The target was a protein from Pseudomonadota annotated as the flagellar biosynthetic protein FliR, possibly just one domain of it. Its binding site was a patch of strands and loops where glutamates lay among aromatic rings and prolines.

Target sequence: MRWIVLLMMGLAFNGQANAEGMLEYKLTIKGGHFFPETVEVPAGVKFKLLITNQGPGPEEFESYELKKESVMGEGVTRPMVFAPLKPGTYPFFGEFHPETAKGRIIAK

Starting binder, a 116-residue nanobody: QLQLVESGGGLVQAGGSLRLSCTASGSVILIGWFRQGPGKEREFVAYIKRSDGKAYYADSVKGRFTISRDNAKNTLYLQMNSLKSEDTAVYYCAAVDPRNPYELVWGKGTRVTVSS

Modelled complex:
Amino acid sequence: MRWIVLLMMGLAFNGQANAEGMLEYKLTIKGGHFFPETVEVPAGVKFKLLITNQGPGPEEFESYELKKESVMGEGVTRPMVFAPLKPGTYPFFGEFHPETAKGRIIAK
Amino acid sequence: QLQLVESGGGLVQAGGSLRLSCTASGSVILIGWFRQGPGKEREFVAYIKRSDGKAYYADSVKGRFTISRDNAKNTLYLQMNSLKSEDTAVYYCAAVDPRNPYELVWGKGTRVTVSS
């Protein structure tokens, strides 16, 4: 009984399955910052980010390594689907507030 | 080693025009223009999306400024028309080194002064 509980708490990912069974993670942009700055996903599993820019003004989700680039106006939510990732750290950033809009996806 | 060189700034009367240029050495990706006015934080002016070349502008410059890129010359341009005193700032170009995408490469800036 105690070991089952420990196994179930071994990995904590903040994703929730959607109606299609795909893990889904929220990412909020506000004032040129990402919340959270770190998105932890299971390696080897397809997933979706729901990215909402609360503004003010436009912002971007961009990752060179993941080959993603999406510009979002104030108030826009953009879904983005990712192929299964190998374990690792995958930087992302926004070029409208380049000194602050920084984050990473960690696959493990 | 990596350098961005802005040019084209200067003193201009309100209503006038200037064209800024930014030439990069090395293998960086030129992305956009920012500016810092007196007593203000650096702010976004114009951005050109890497994947499709679509341009985006701050609301304060829409319809007056045009960004463009010449990949063969590794040069980014900002055509500034109908200049206002509020456009007075140091203008910086920005680039990304794909090997270190967390760190933008900034130019030294070119000063634009718009007199009334």

Residues are numbered sequentially along each chain, not by an antibody scheme. All the structures and binding effects described here were computed, and none was measured.

In the starting model, the nanobody's Tyr47, Lys49, Arg50 and Ser51 faced an acidic cluster made of the target's Glu60, Glu62, Glu69 and Glu95. Binder Phe44 and Tyr56 leaned on target Phe96, while binder Phe34, Leu104 and Trp106 gathered around target Pro98. Each mutant was built from the working design, meaning the best one found up to that point.

Tyr102Lys was predicted to impair binding. The binder's tyrosine had rested on the target's Pro91, Lys102 and Gly103, hydrogen bonding to Lys102 through its main chain and also to the backbone of Gly103. With lysine, the nanobody could not be placed reliably. A flexible, charged chain is probably a poor substitute for a ring here, especially beside a target lysine.

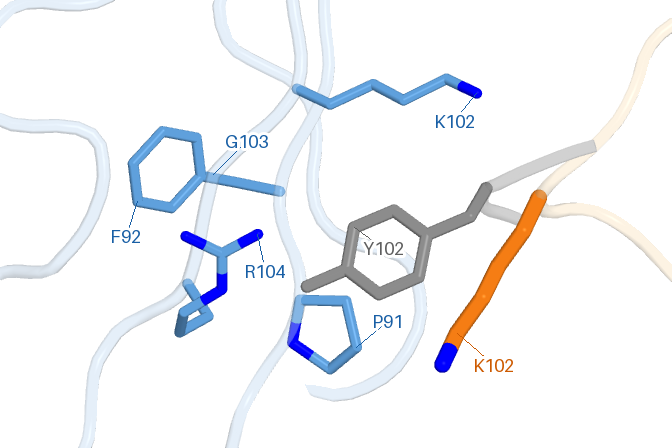
Tyr102Lys, with the old side chain in gray, the new one in orange, and target residues including Pro91, Lys102 and Gly103 in blue. Only one of the repeated predictions is pictured each time, with dashes for its possible hydrogen bonds; only those that persist from model to model count as bonds in the text.

For Lys49Arg, the predicted effect was negative. The binder's lysine had lain against target Glu69, and arginine kept the positive charge, yet the mutant had no dependable pose. The contacts do not explain why so conservative a swap did harm.

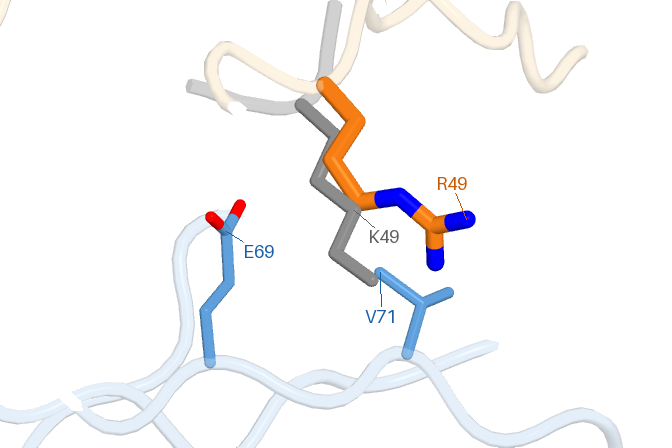
Lys49Arg beside the target's Glu69 and Val71.

Ile31Met, Lys49Arg and Arg50Val together were predicted to be deleterious, and the starting sequence remained the working design. Binder Ile31 had touched target Glu95, while Arg50 had lain along target Tyr64 and formed a salt bridge with Glu62. Valine cannot make that bridge, but the mutant's placement was uncertain, and Lys49Arg had been unfavorable alone, so the blame cannot be divided.

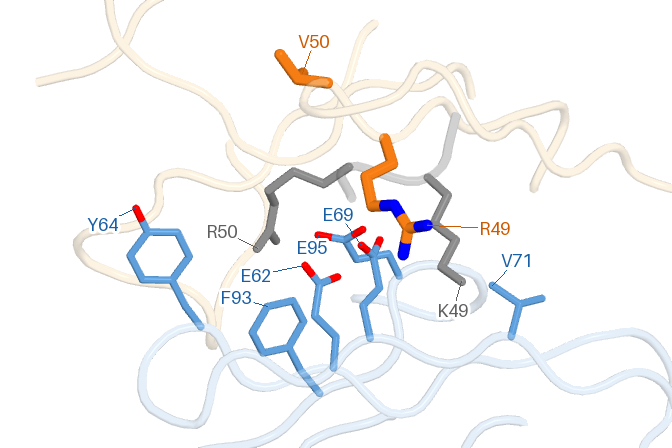
Lys49Arg and Arg50Val, with the mutant laid onto the earlier design's pose, near target Glu62, Tyr64 and Glu69.

With Lys49Arg, Ser51Arg and Leu104Met, the modelled interface improved. Binder Ser51 had hydrogen bonded to target Glu69, and Arg51 made a salt bridge to it instead. Arg49 stayed against the same glutamate, and Met104 took over leucine's place on target Pro98. Elsewhere, binder Phe44 reached target Pro58 and Tyr102 reached target Phe93, while Tyr47 and Arg50 lost their hydrogen bonds to Glu69. The new charge pair is a plausible source of the gain, although no mutant isolated it. All three swaps entered the working design, including the one that had been unfavorable by itself.

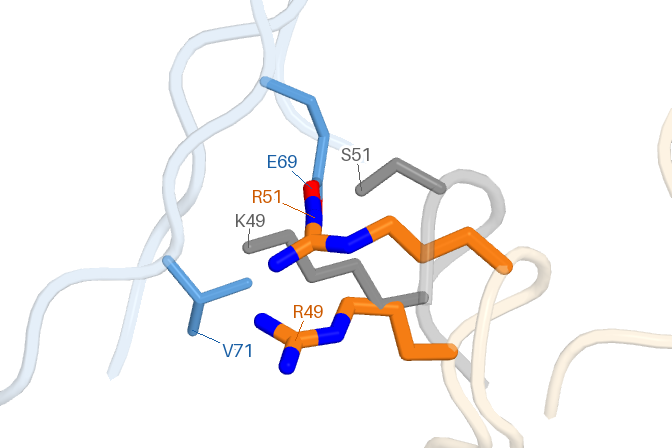
Lys49Arg and Ser51Arg with the target's Glu69 and Val71.

Arg49Gly was predicted to be very harmful. It removed the side chain that had lain against target Glu69, and no trustworthy pose emerged. Glycine also makes a backbone more flexible, so the cost may have come from both a lost contact and a looser loop.

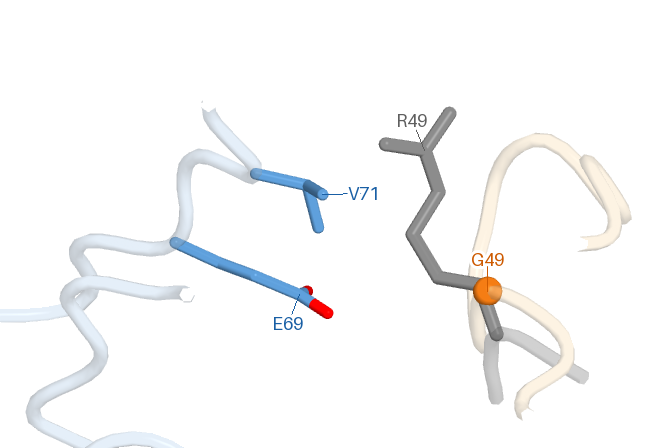
Arg49Gly next to target Glu69 and Val71.

Met104His was predicted to improve binding and was carried forward. Methionine had contacted only target Pro98. Histidine kept that contact and also reached target Glu95, resting against it and forming a hydrogen bond. A compact polar ring seems suited to this boundary between a proline and an acid. Binder Tyr47 meanwhile gave up its own hydrogen bond to Glu95 and settled against target Glu60, and binder Trp106 picked up target Glu99.

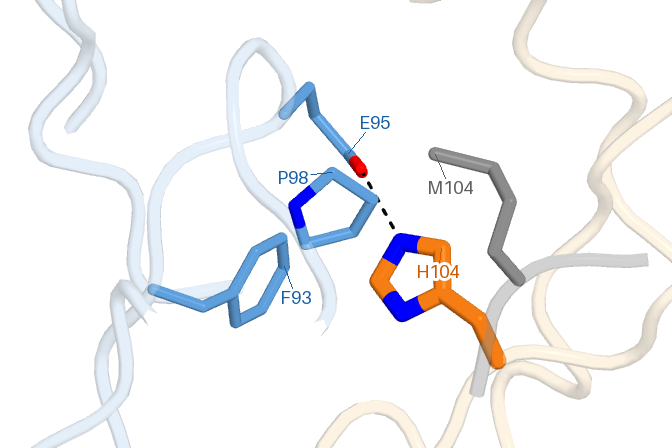
Met104His among the target's Phe93, Glu95 and Pro98.

Tyr47His had a negative predicted effect. Like tyrosine, histidine hydrogen bonded to target Glu60 and touched Glu95 and Phe96, but it no longer nestled against Glu60. The smaller ring may have filled the space less well, which suggests that the hydrogen bond was only part of tyrosine's contribution.

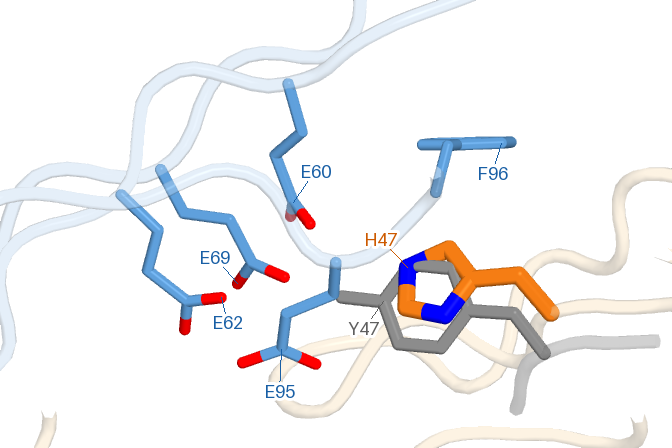
Tyr47His with target residues including Glu60, Glu95 and Phe96.

With Arg49Glu, the modelled interface deteriorated sharply. In the working design, Arg49 by now formed a salt bridge with target Glu69, and the swap put a negative charge close to that same acid. Repulsion is the likely cause. New bonds elsewhere, including a salt bridge from binder Arg42 to target Glu99, did not compensate.

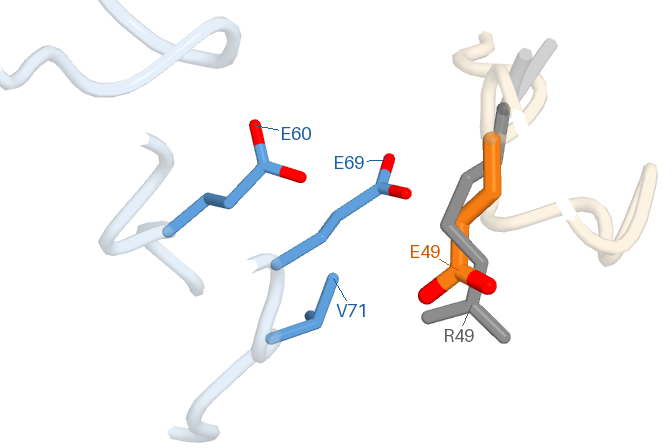
Arg49Glu near the target's Glu60, Glu69 and Val71.

Val96Arg was predicted to be beneficial, and it joined the working design. The binder's valine had touched target Tyr64. Arginine instead lay against target Phe93 and Glu95 and formed a salt bridge with the latter. This spot appears to use the whole arginine, offering an aromatic surface for its long side chain and an acid for its charged tip. Binder Tyr102 also recovered its hydrogen bond to the backbone of target Gly103.

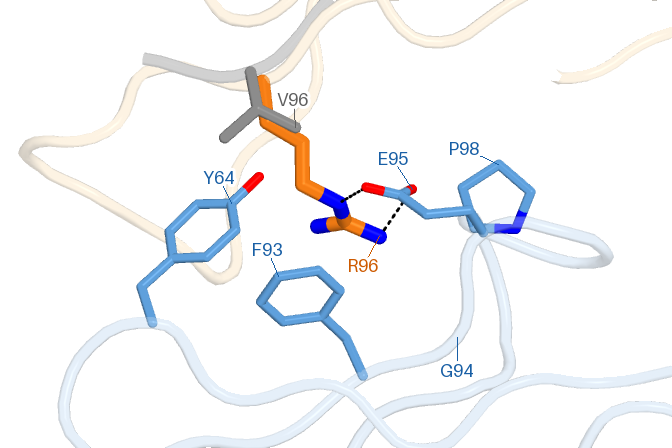
Val96Arg with target residues including Tyr64, Phe93 and Glu95.

The combination of Ile31Met, Arg51Tyr and Pro98Arg was predicted to impair binding. Met31 still rested on target Glu95, but Tyr51 lost the salt bridge to target Glu69 and only grazed Glu62 and Tyr64. The binder's Pro98 had brushed Tyr64, and arginine there found no lasting partner. Binder Tyr102 also lost its hydrogen bonds to target Lys102 and Gly103. The missing salt bridge is a reasonable suspect, though these swaps were not tested separately.

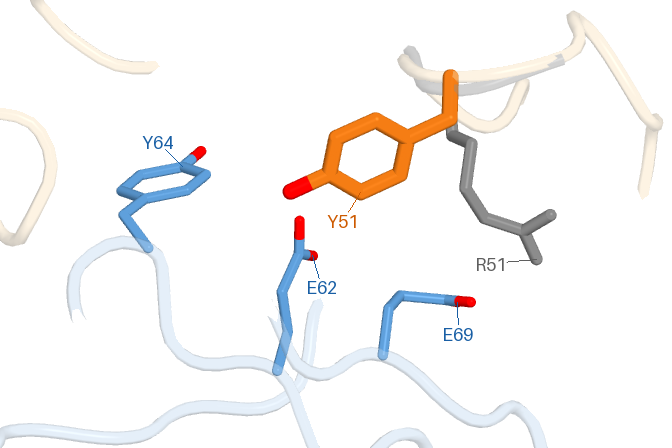
Arg51Tyr beside target Glu62, Tyr64 and Glu69.

Asp97Thr was predicted to be neutral and was not kept. Neither residue held a steady contact with the target, which may be why removing a negative charge brought no benefit even against an acidic site. The neighboring Arg96 gained a contact with target Tyr64, to no evident advantage.

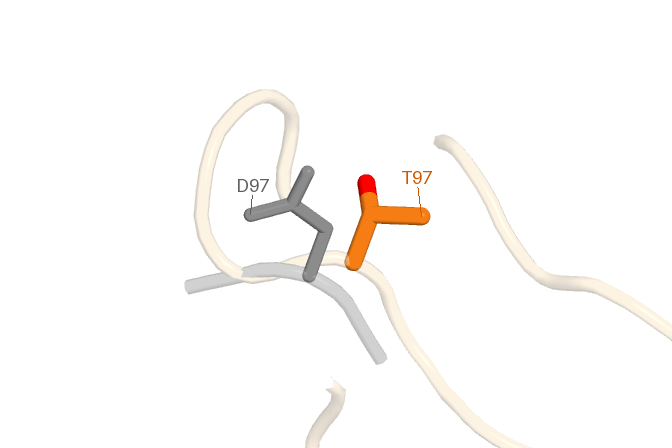
Asp97Thr, with no target residue close enough to be drawn.

Tyr102Phe was predicted to be harmless, though with nothing gained the working design kept tyrosine. Phenylalanine covered the same target residues, Pro91, Lys102 and Gly103, and retained the main-chain hydrogen bond to Lys102. The hydrogen bonds to target Gly103 and Arg104 disappeared with the hydroxyl, suggesting that the ring did most of the work.

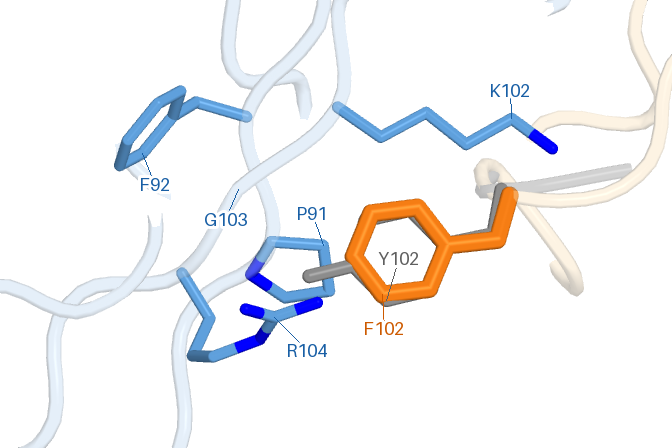
Tyr102Phe against target residues including Pro91, Lys102, Gly103 and Arg104.

For Ile31Gln, the predicted effect was negative. Isoleucine had sat against target Glu95, whereas glutamine only skimmed Glu95 and Tyr64. A polar residue can look like the natural neighbor for glutamate, but glutamate also has a hydrocarbon stem, and a nonpolar side chain may fit against that better.

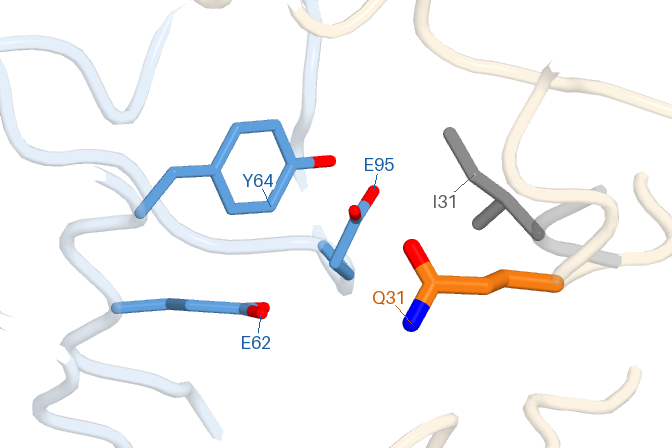
Ile31Gln near the target's Glu62, Tyr64 and Glu95.

Tyr47Phe, Arg96Ile and His104Trp together were predicted to be strongly deleterious. The mutant could not be positioned with confidence, so its contacts are unknown. Chemically, it lacked the Tyr47 hydroxyl that had bonded to target Glu60 and the Arg96 charge that had paired with target Glu95. It also carried a bulkier ring at the position that had faced target Pro98.

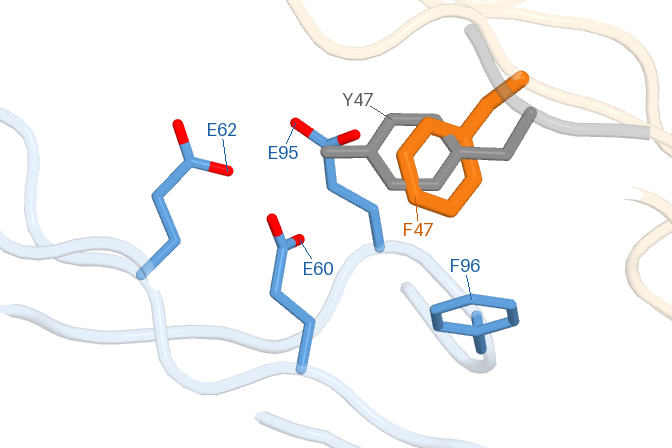
Tyr47Phe with target Glu60, Glu62, Glu95 and Phe96.

His104Trp alone was predicted to be harmful. By this stage histidine's only steady contact was with target Pro98, and tryptophan made it too, so the contacts leave the result unexplained. The loss was smaller than in the triple mutant, implying that Tyr47Phe, Arg96Ile or both had added to the damage there.

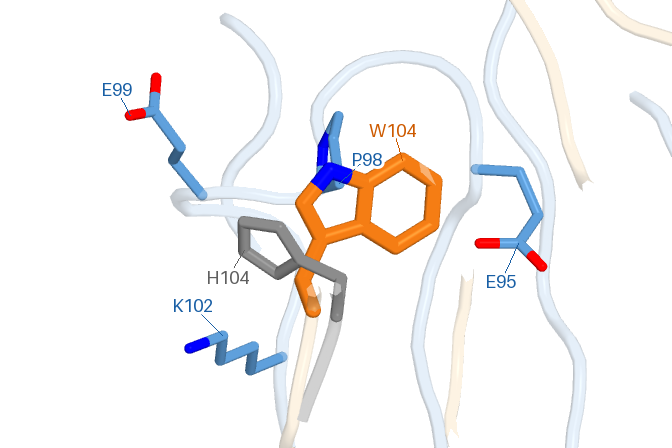
His104Trp beside the target's Glu95, Pro98, Glu99 and Lys102.

Tyr47Leu made the modelled interface deteriorate. Leucine still touched target Glu95 and Phe96 but lost all contact with Glu60. The effect also spread to binder Arg49 and Arg51, which lost their salt bridges to target Glu69, while the backbones of Arg50 and Arg51 hydrogen bonded to it instead. Tyrosine may therefore help seat this whole stretch against the acidic cluster.

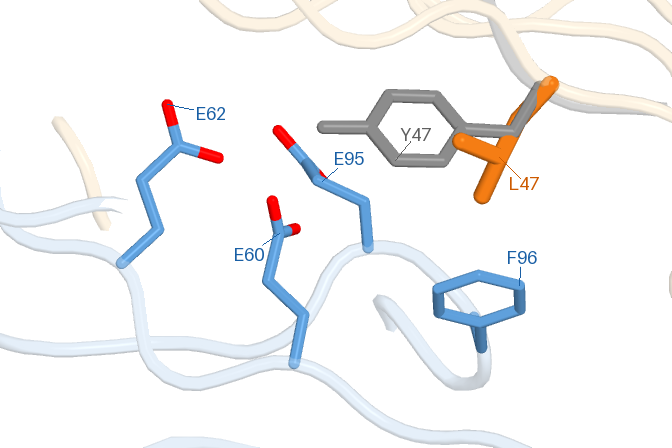
Tyr47Leu among target Glu60, Glu62, Glu95 and Phe96.

Pro98Asn in the binder left predicted binding about the same and was not adopted. Proline had made only glancing contact with target Tyr64, and asparagine made none that persisted. Target Lys102 gained a salt bridge with binder Glu103 and lost its hydrogen bond with the backbone of binder Tyr102, changes that may have offset each other.

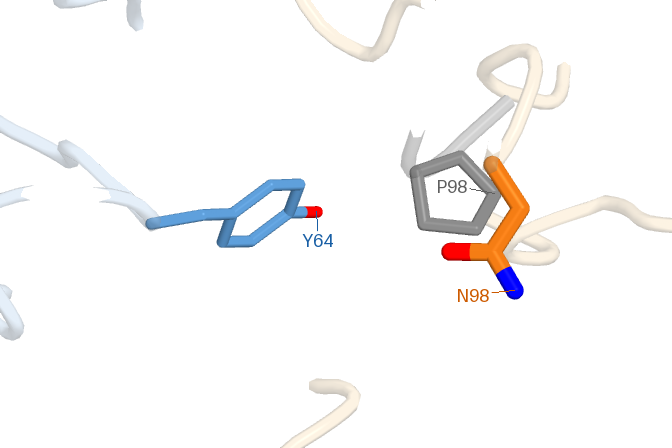
The binder's Pro98Asn swap near target Tyr64.

Tyr102Trp had a neutral predicted effect, so tyrosine stayed. Tryptophan lay on target Thr89 and Pro91, giving up the contacts with Lys102, Gly103 and Arg104. Tyrosine, phenylalanine and tryptophan all placed a ring on Pro91, which may be the feature that mattered most at this position.

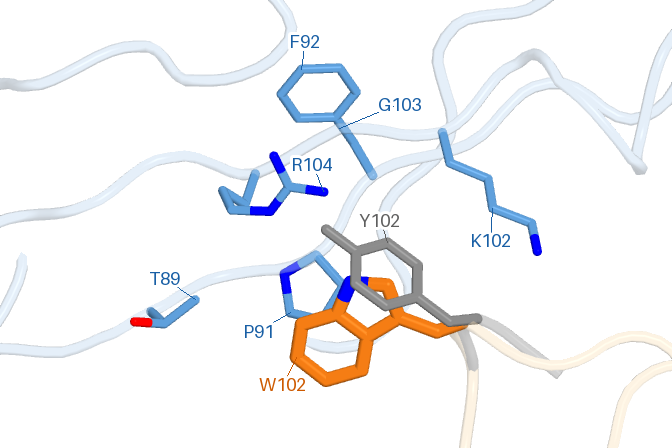
Tyr102Trp with target residues including Thr89, Pro91 and Lys102.

The best design overall carried Lys49Arg, Ser51Arg, Val96Arg and Leu104His, the last reached by way of methionine. It was predicted to bind far better than the starting nanobody, and its interface was modelled with confidence.

Final sequence: QLQLVESGGGLVQAGGSLRLSCTASGSVILIGWFRQGPGKEREFVAYIRRRDGKAYYADSVKGRFTISRDNAKNTLYLQMNSLKSEDTAVYYCAARDPRNPYEHVWGKGTRVTVSS

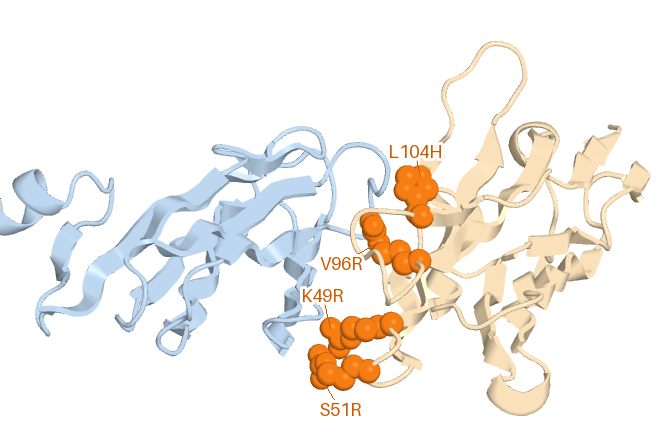
The whole final complex, with the target in pale blue, the binder in pale orange and the side chains that differ from the start as orange spheres.

Against this target, the predictions favored positive charges placed where they could pair with particular glutamates. Binder Arg49 and Arg51 shared target Glu69, and Arg96 met target Glu95 while lying on Phe93. The case for Arg96 was the cleanest, since it helped as a single swap, whereas arginines at 49 and 51 arrived as part of a group.

Around those charges, the models preferred tyrosine at binder position 47 to span target Glu60, Glu95 and Phe96, nonpolar isoleucine at 31 against Glu95, and histidine over methionine or tryptophan at 104, beside target Pro98. Position 102 accepted each aromatic ring tried, and positions 97 and 98 seemed to contribute little. Binder Phe34, Phe44, Tyr56 and Trp106 covered the target's Phe96 and Pro98, although their importance was never tested.

The predictions argued most strongly against an acid or a glycine at binder position 49, and also against a smaller side chain at 47, glutamine at 31, tryptophan at 104 and lysine at 102. Even on this acidic surface, they favored added positive charge only where it found a partner.